A lone cysteine sits on a helix among tyrosines and charged side chains, marking the site studied here. The target is an RNA polymerase sigma-70 region 2 domain-containing protein from Bacillota, and the binder is a 124-residue nanobody. Nothing here is measured: every structure and outcome is computed.

Target sequence: MKHSVLSLEEYFIRTGFYDLLPLATEIAENLRFSQEEMSEAVCKVYDKFYRYPPTRNRTAWFGLVFKEKLFEARGDLLSLQSQK

Starting nanobody: EVQVVESGGGLVQPGGSLRLSCAASGFTFDEYITSIAWYRQAPGNQHERVAIIYHFGLARYRDSVKGRFTISRDNAKNTGYLQMNSLKSEDTAVYYCATTLMNRGSPGPDPEYWGQGTQVTVSS

Structure prediction before any mutation:
């Protein structure tokens, strides 16, 4: 695929979590995360979903894991001088 | 013990190309690479992420390298690649590969493992 910038909606569509974009938006806005951090986070959620899919209550699972991945994404994007 | 090893750096002229490789090994049976990222650091500067590729194949790039660099991965070999084309002097840096692993029993953030780095120098 081309190296074009994907929108936040496109990341949610491609990861299969588009139905949860409103919930994700509420979580990220309440905690003051950016759309860039949301895009990173949903990719990380998909990677965990691929390996450890929820057995029940997909929405509750997403809420917990997405919040975790928002903090991981922030750490990755702020990994400046402390990495080495 | 998880080990990450970069290779493929070198000296090239502006406009040239290099292909970096990132080989990861030493995982237990229950550990899996979720993402592979390339970072770079020039003297006097902070580390910056150049590209990342996730397990399902979606890639993200720093704006300054879009269209010139391509990240890819071979999951069977636990190896990532960074194809760098149209190199510029500002691309001169040590390039580090960072791999993120996931295992079933790890609470909290997934651990990230870094290689030792490979030097890329773009100079006439």
């Amino acid at each position: 695929m081309k190296h074009s910038v994907l929108s936040l909606e496109e990341y949610f569509i491609r990861t299969g979590f588009y139905d949860l974009l409103p919930l994700a938006t509420e979580i990220a806005e309440n905690l003051r995360f950016s759309q860039e951090e949301m895009s990173e986070a949903v990719c990380k959620v998909y990677d965990k979903f691929y390996r450890y899919p929820p057995t029940r209550n997909r929405t509750a699972w997403f809420g917990l894991v997405f919040k975790e991945k928002l903090f991981e994404a922030r750490g990755d994007l702020l990994s400046l001088q402390s990495q080495k | 013990e998880v080990q990450v090893v970069e290779s493929g750096g070198g000296l090239v002229q502006p406009g040239g190309s290099l292909r970096l490789s990132c080989a990861a090994s030493g995982f237990t049976f229950d550990e899996y690479i979720t993402s592979i990222a390339w970072y770079r650091q020039a003297p006097g500067n902070q580390h910056e992420r150049v590209a990342i590729i996730y397990h399902f194949g979606l890639a993200r790039y720093r704006d300054s390298v879009k269209g010139r660099f391509t990240i890819s991965r071979d999951n069977a070999k636990n190896t990532g690649y960074l194809q760098m084309n149209s190199l510029k002097s500002e691309d001169t840096a040590v390039y580090y590969c960072a791999t993120t692993l996931m295992n079933r029993g790890s609470p909290g953030p997934d651990p990230e493992y870094w290689g030792q780095g490979t030097q890329v120098t773009v100079s006439s």

Residues are numbered sequentially along each chain, without an antibody numbering scheme. In the starting model, the binder's CDR2 loop covers that cysteine, C43, while CDR1 lies by target D47 and R51, and CDR3 reaches toward K48 and Y52. Each variant is made from, and compared with, the baseline: the best design so far.

## Variant 1

Does M102P make the binder stick better to the target?

Prediction: Yes, binding improves, and this becomes the baseline. In CDR3, methionine rests against target D47, K48, R51 and Y52, whereas proline keeps only R51 and Y52. Proline restricts the backbone, so a steadier loop may outweigh the lost contact.

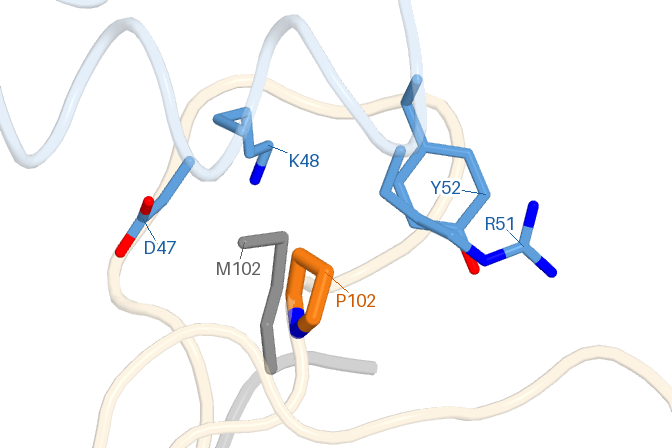
M102P beside target D47, K48, R51 and Y52, with the old side chain gray, the new one orange and target residues blue. Each close-up shows one of several predicted models, with close polar atoms joined by dashes; the text follows the consensus of the predictions, so the two can differ.

## Variant 2

Does R104F+G108R raise binding?

Prediction: No, it stays about the same, and the baseline stands. Phenylalanine keeps CDR3's contact with target Y52 and removes a positive charge near R51. Binder position 108 bonds to target E68 through its backbone with either residue. Any relief from repulsion brings no evident net gain.

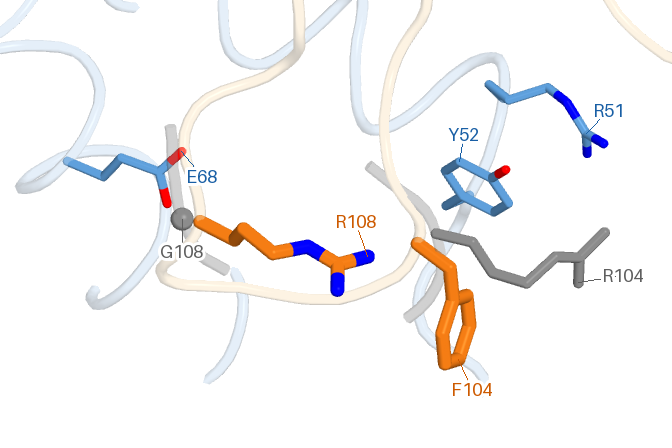
R104F+G108R with target R51, Y52 and E68.

## Variant 3

How does T34I look for binding?

Prediction: Poor; binding deteriorates, and the edit is dropped. The CDR1 threonine lies against target D47. A larger, nonpolar isoleucine may suit that carboxylate badly, but the variant cannot be placed reliably on the target, so this remains a guess.

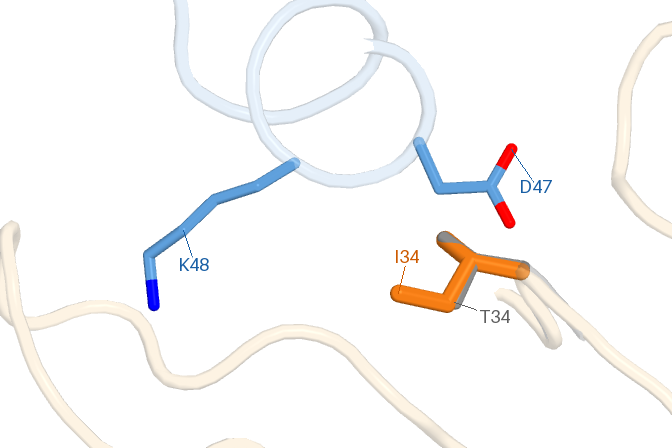
T34I near target D47 and K48.

## Variant 4

Is D30S+H55F+A59T at least as good as the baseline?

Prediction: Yes, it matches the baseline but does not replace it. In CDR2, F55 keeps histidine's backbone hydrogen bond to target D47 and its contact with Y50. In CDR1, S30 loses a backbone bond to target R51, while binder position 59 makes no lasting contact either way.

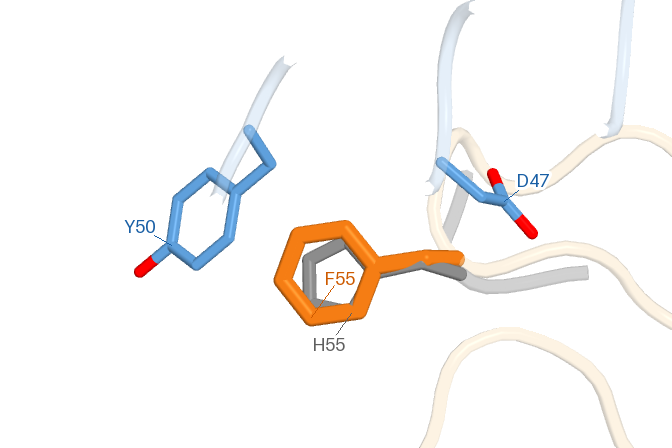
H55F with target D47 and Y50.

## Variant 5

Would T34S+R60F give the binder a better grip?

Prediction: Yes, binding improves greatly, and both edits are kept. Binder R60, in CDR2, forms salt bridges with target E36 and E40 and a hydrogen bond to Y11. Phenylalanine trades these for packing against Y11, S39, E40 and C43, and the binder shifts its position. The small S34 still touches target D47.

Exposed salt bridges compete with water, so covering this patch with a ring may be worth more, although neither edit is tested alone.

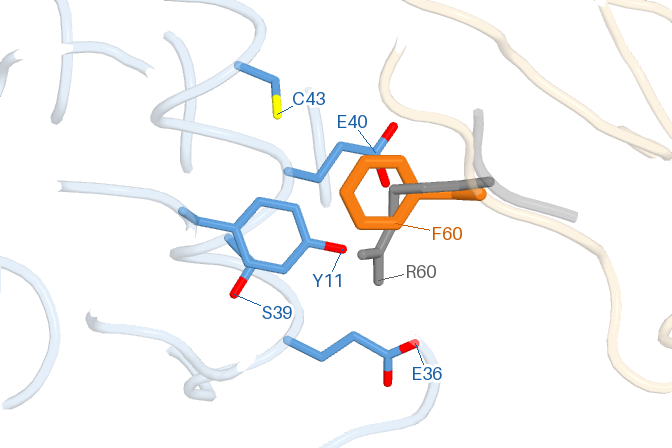
R60F among target Y11, E36, S39, E40 and C43.

## Variant 6

Does H55F+L58F bind the target better?

Prediction: Yes, binding goes up, and both edits join the baseline. In CDR2, L58 touches target L6, Y11 and C43; phenylalanine keeps these and adds R14, T15 and Y46. Binder position 55 retains its contacts. Fuller packing by F58 is a plausible cause, though F55 may contribute.

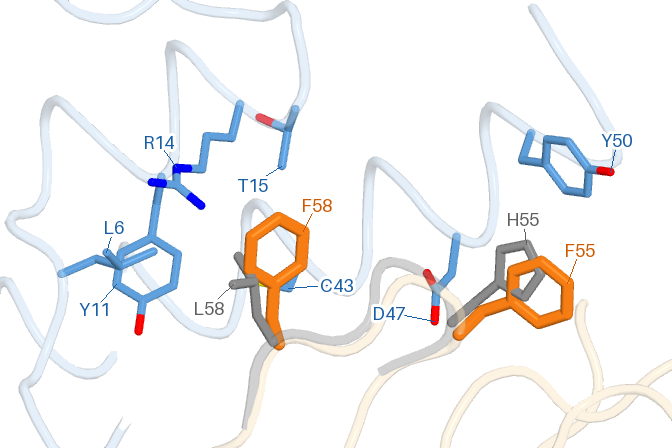
H55F+L58F with target L6, Y11, R14, T15, C43, D47 and Y50.

## Variant 7

What is the outlook for N103D+E112T?

Prediction: Unremarkable, with binding unchanged and neither edit kept. In CDR3, position 103 bonds to target K48 through its backbone either way, and the new charge forms no salt bridge. Binder position 112 has no stable partner before or after.

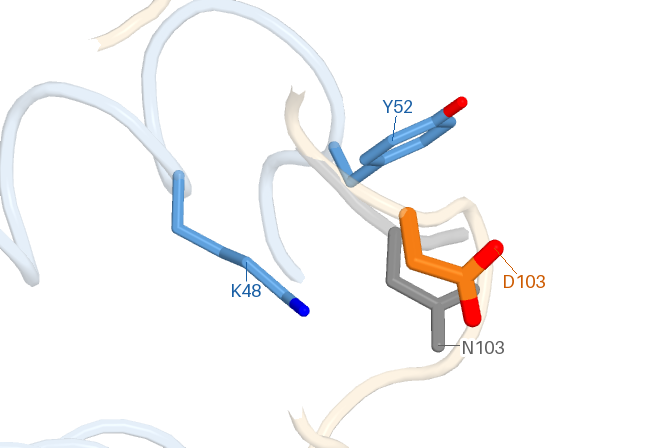
N103D beside target K48 and Y52.

## Variant 8

Does S35R+F60Y clear the bar set by the baseline?

Prediction: No, it falls far short and is discarded. In CDR1, R35 gains a salt bridge with target D47, which serine only grazes. Binder Y60 hydrogen-bonds to target S39 but gives up packing on Y11 and C43. Binder S34 also loses its hydrogen bond to target D47, and binder F58 loses target T15 and Y46. The new polar bonds seem to come at the cost of a close fit, though either edit could be responsible.

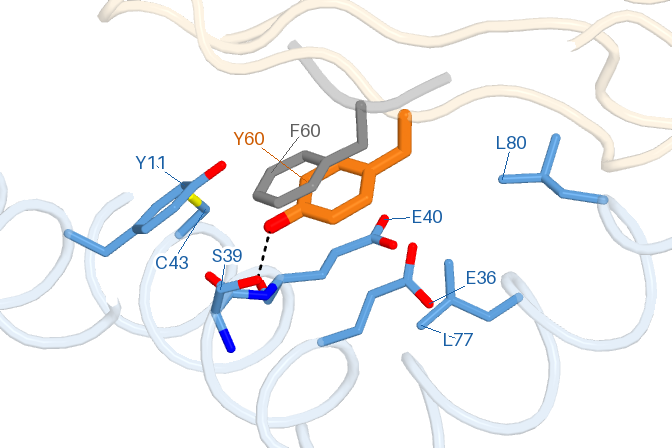
F60Y with target Y11, E36, S39, E40, C43, L77 and L80.

## Variant 9

Does F56I+F58R+G105D help the binder hold on?

Prediction: No, binding becomes much worse, so the baseline stays. Binder R58 loses the ring's contacts with target T15 and Y46 and brings a positive charge close to R14. Binder I56 gives up target Y50, though it gains T15 and a backbone bond to D47. In CDR3, position 105 keeps its backbone bond to target K48. Repulsion and lost aromatic packing in CDR2 are likely contributors.

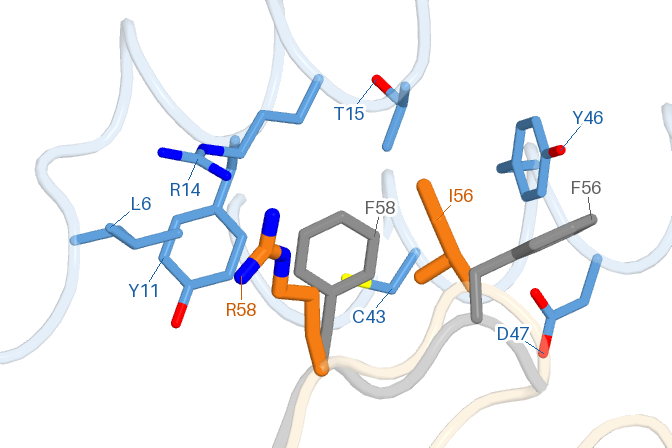
F56I+F58R among target L6, Y11, R14, T15, C43, Y46 and D47.

## Variant 10

Does binding go up with F55L+F56D?

Prediction: No, it goes down, and neither edit is kept. Binder L55 preserves the contacts with target D47 and Y50. Binder F56 lies against target Y46 and Y50, but aspartate reaches only Y46, which binder F58 now loses. A short, charged side chain is probably a poor substitute for a ring against these tyrosines.

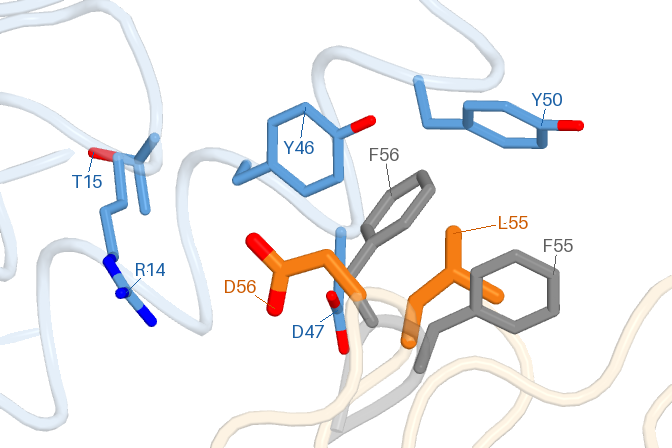
F55L+F56D with target R14, T15, Y46, D47 and Y50.

## Variant 11

How does D30S+F55H+L101I fare?

Prediction: Poorly; binding weakens, and the variant is set aside. Binder S30 loses aspartate's salt bridge and backbone bond to target R51. Binder H55 keeps the same partners as phenylalanine, but binder Y32 and F56 both lose target Y50. Position 101, in CDR3, has no regular contact. Looser coverage of target Y50 and R51 may explain the decline.

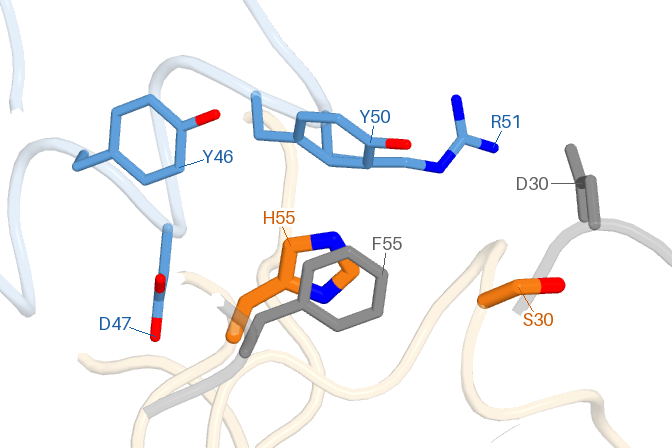
D30S+F55H near target Y46, D47, Y50 and R51.

## Variant 12

Can D30S+A59T+N103D match the baseline?

Prediction: Yes, and it surpasses it, so all three edits carry forward. Binder S30 gives up the bonds to target R51, binder D103 loses the backbone bond to target K48, and position 59 still only brushes target Y11. CDR1 rearranges: its E31 bonds to target R51, and its I33 meets target D47 and Y50, while its Y32 and S34 lose interactions. These exchanges do not clearly explain the gain.

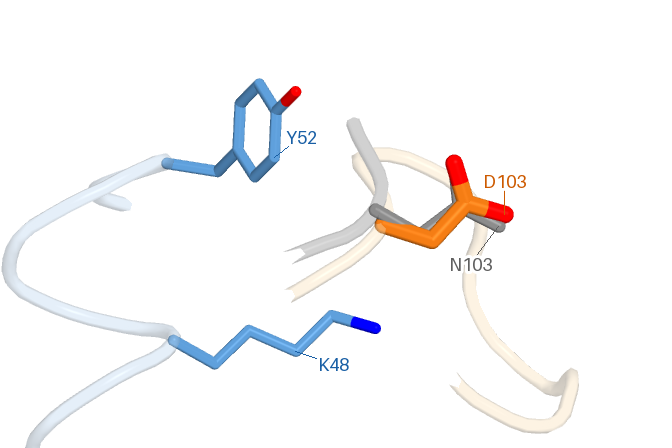
N103D with target K48 and Y52.

## Variant 13

Does F29S+L101I+E112T make the binder stick more firmly?

Prediction: No, binding stays roughly where it is, and so does the baseline. In CDR1, S29 gains only a glancing contact with target R51, while binder positions 101 and 112 remain unengaged. Other CDR1 residues swap contacts around target D47 and R51 without apparent benefit.

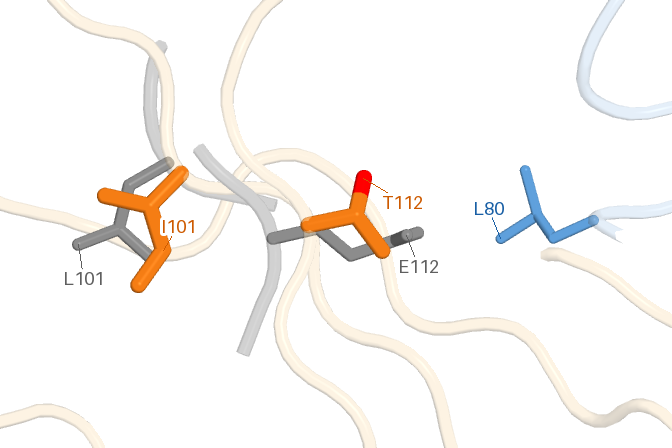
L101I+E112T with target L80.

## Variant 14

Does L101I+E112T alone improve binding?

Prediction: No, it stays about the same, and the pair is not adopted. Binder I101 just reaches target R51, and T112, like the glutamate it replaces, finds no steady partner. Both appear peripheral to the interface.

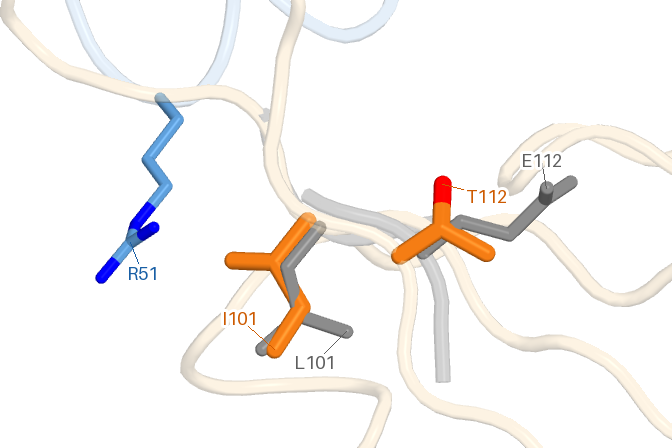
L101I+E112T with target R51.

## Variant 15

How does binding look with F55H+D103N?

Prediction: Poor; it declines, and the baseline keeps F55 and D103. Binder N103 regains its backbone bond to target K48, but binder H55 loses the one to target D47 and hardly meets that residue. That loss may matter, although the two reversals cannot be separated here.

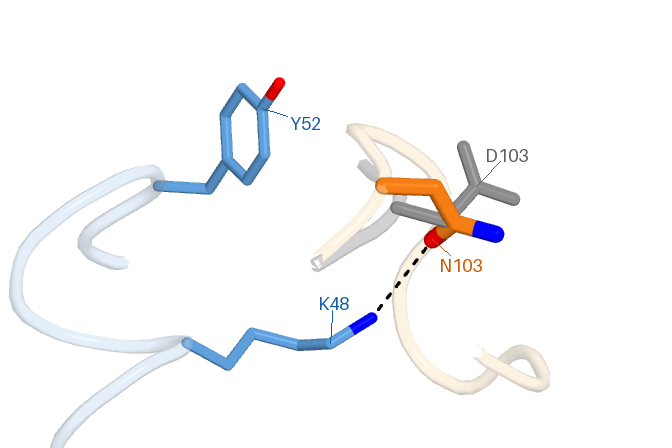
D103N beside target K48 and Y52.

## Variant 16

Does Y54R+F55K hold its own against the baseline?

Prediction: No, it falls far below and is rejected. Binder Y54, in CDR2, hydrogen-bonds to target E40 and K44 and also lies against C43 and D47, while binder F55 bonds to D47 through its backbone. The variant yields no trustworthy placement, so its contacts are unknown. Flexible positive side chains presumably cannot replace the rings' fit, even with target acids nearby.

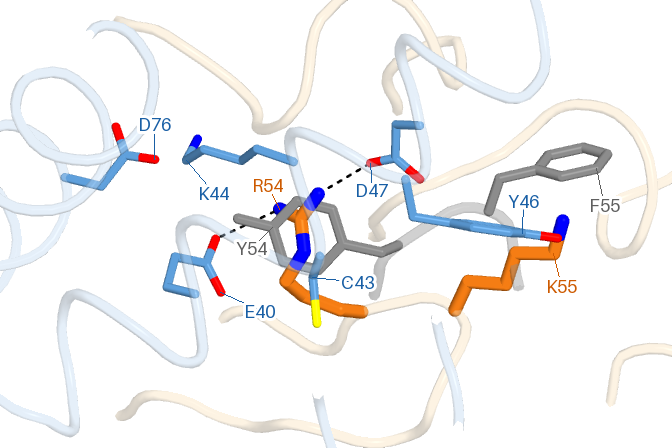
Y54R+F55K with target E40, C43, K44, Y46, D47 and D76.

## Variant 17

Would L101I+P111R+E112T strengthen the binder's hold?

Prediction: Yes, binding improves, and this becomes the baseline. Since L101I+E112T makes no clear difference in variant 14, P111R appears responsible in this setting. Yet none of these CDR3 positions touches the target steadily, before or after. Binder S30 and Y32 take over contacts with target D47, Y50 and R51 from binder E31 and I33, but a similar swap brings no gain in variant 13. The contacts leave the improvement unexplained.

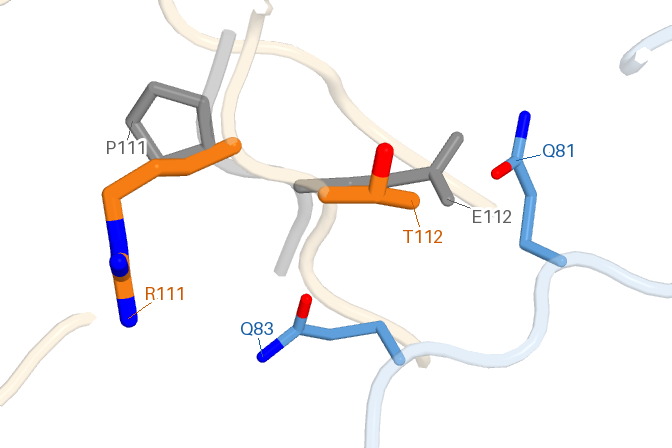
P111R+E112T with target Q81 and Q83.

## Variant 18

Does Y32Q bind any better?

Prediction: No, binding is about the same, and tyrosine stays. In CDR1, Y32 hydrogen-bonds to the backbone of target D47 and rests on Y50 and R51, whereas glutamine only skims the latter two. These contacts apparently add little net strength.

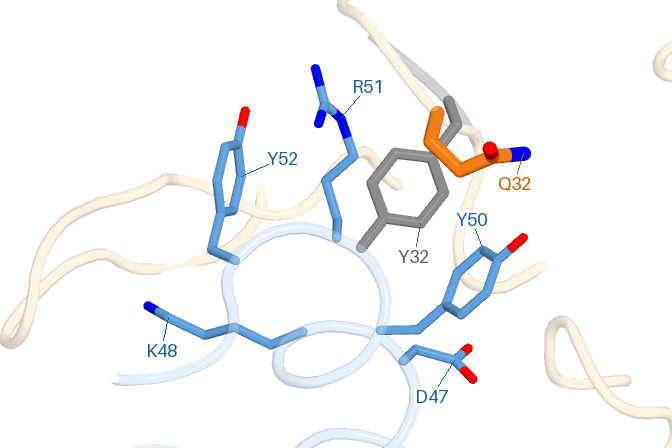
Y32Q among target D47, K48, Y50, R51 and Y52.

## What the target wants

The best design is variant 17, which is predicted to bind far better than the start and has a confidently modelled interface. It carries D30S+T34S+H55F+L58F+A59T+R60F+L101I+M102P+N103D+P111R+E112T.

Final nanobody: EVQVVESGGGLVQPGGSLRLSCAASGFTFSEYISSIAWYRQAPGNQHERVAIIYFFGFTFYRDSVKGRFTISRDNAKNTGYLQMNSLKSEDTAVYYCATTIPDRGSPGPDRTYWGQGTQVTVSS

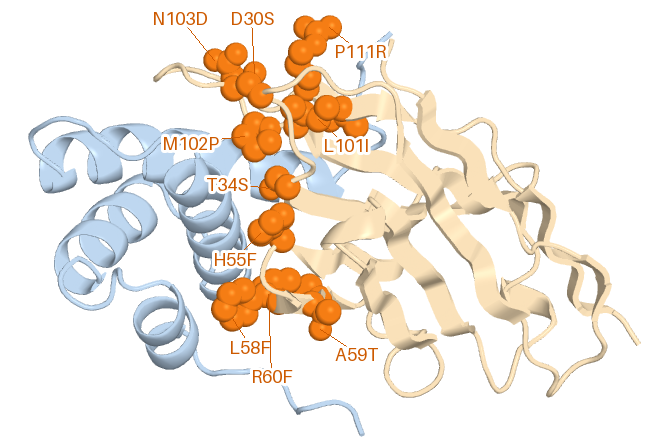
The final complex, with the target pale blue, the binder pale orange and side chains that differ from the start as orange spheres.

The predictions favor an aromatic CDR2 spread around target C43. Binder F58 covers the patch formed by target L6, Y11, R14, T15, C43 and Y46, and binder F60 covers target Y11, S39, E40 and C43. Binder Y54 adds packing and a hydrogen bond to target E40, while binder F55 and F56 together cover target Y46 and Y50.

Around this core, the predictions favor a small polar residue at binder position 34, facing target D47. In CDR3 they favor P102 and R111, perhaps for loop shape, since neither makes a steady contact in the final model. Binder positions 29, 32, 101, 104, 108 and 112 tolerate the substitutions tried.

The changes to avoid, by these predictions, are isoleucine at binder position 34, the pair S35R+F60Y, and charged replacements for the CDR2 rings. Most of that evidence comes from combined edits, so individual blame is uncertain. Although the site is rich in charges, its center appears to reward close aromatic packing more than added salt bridges.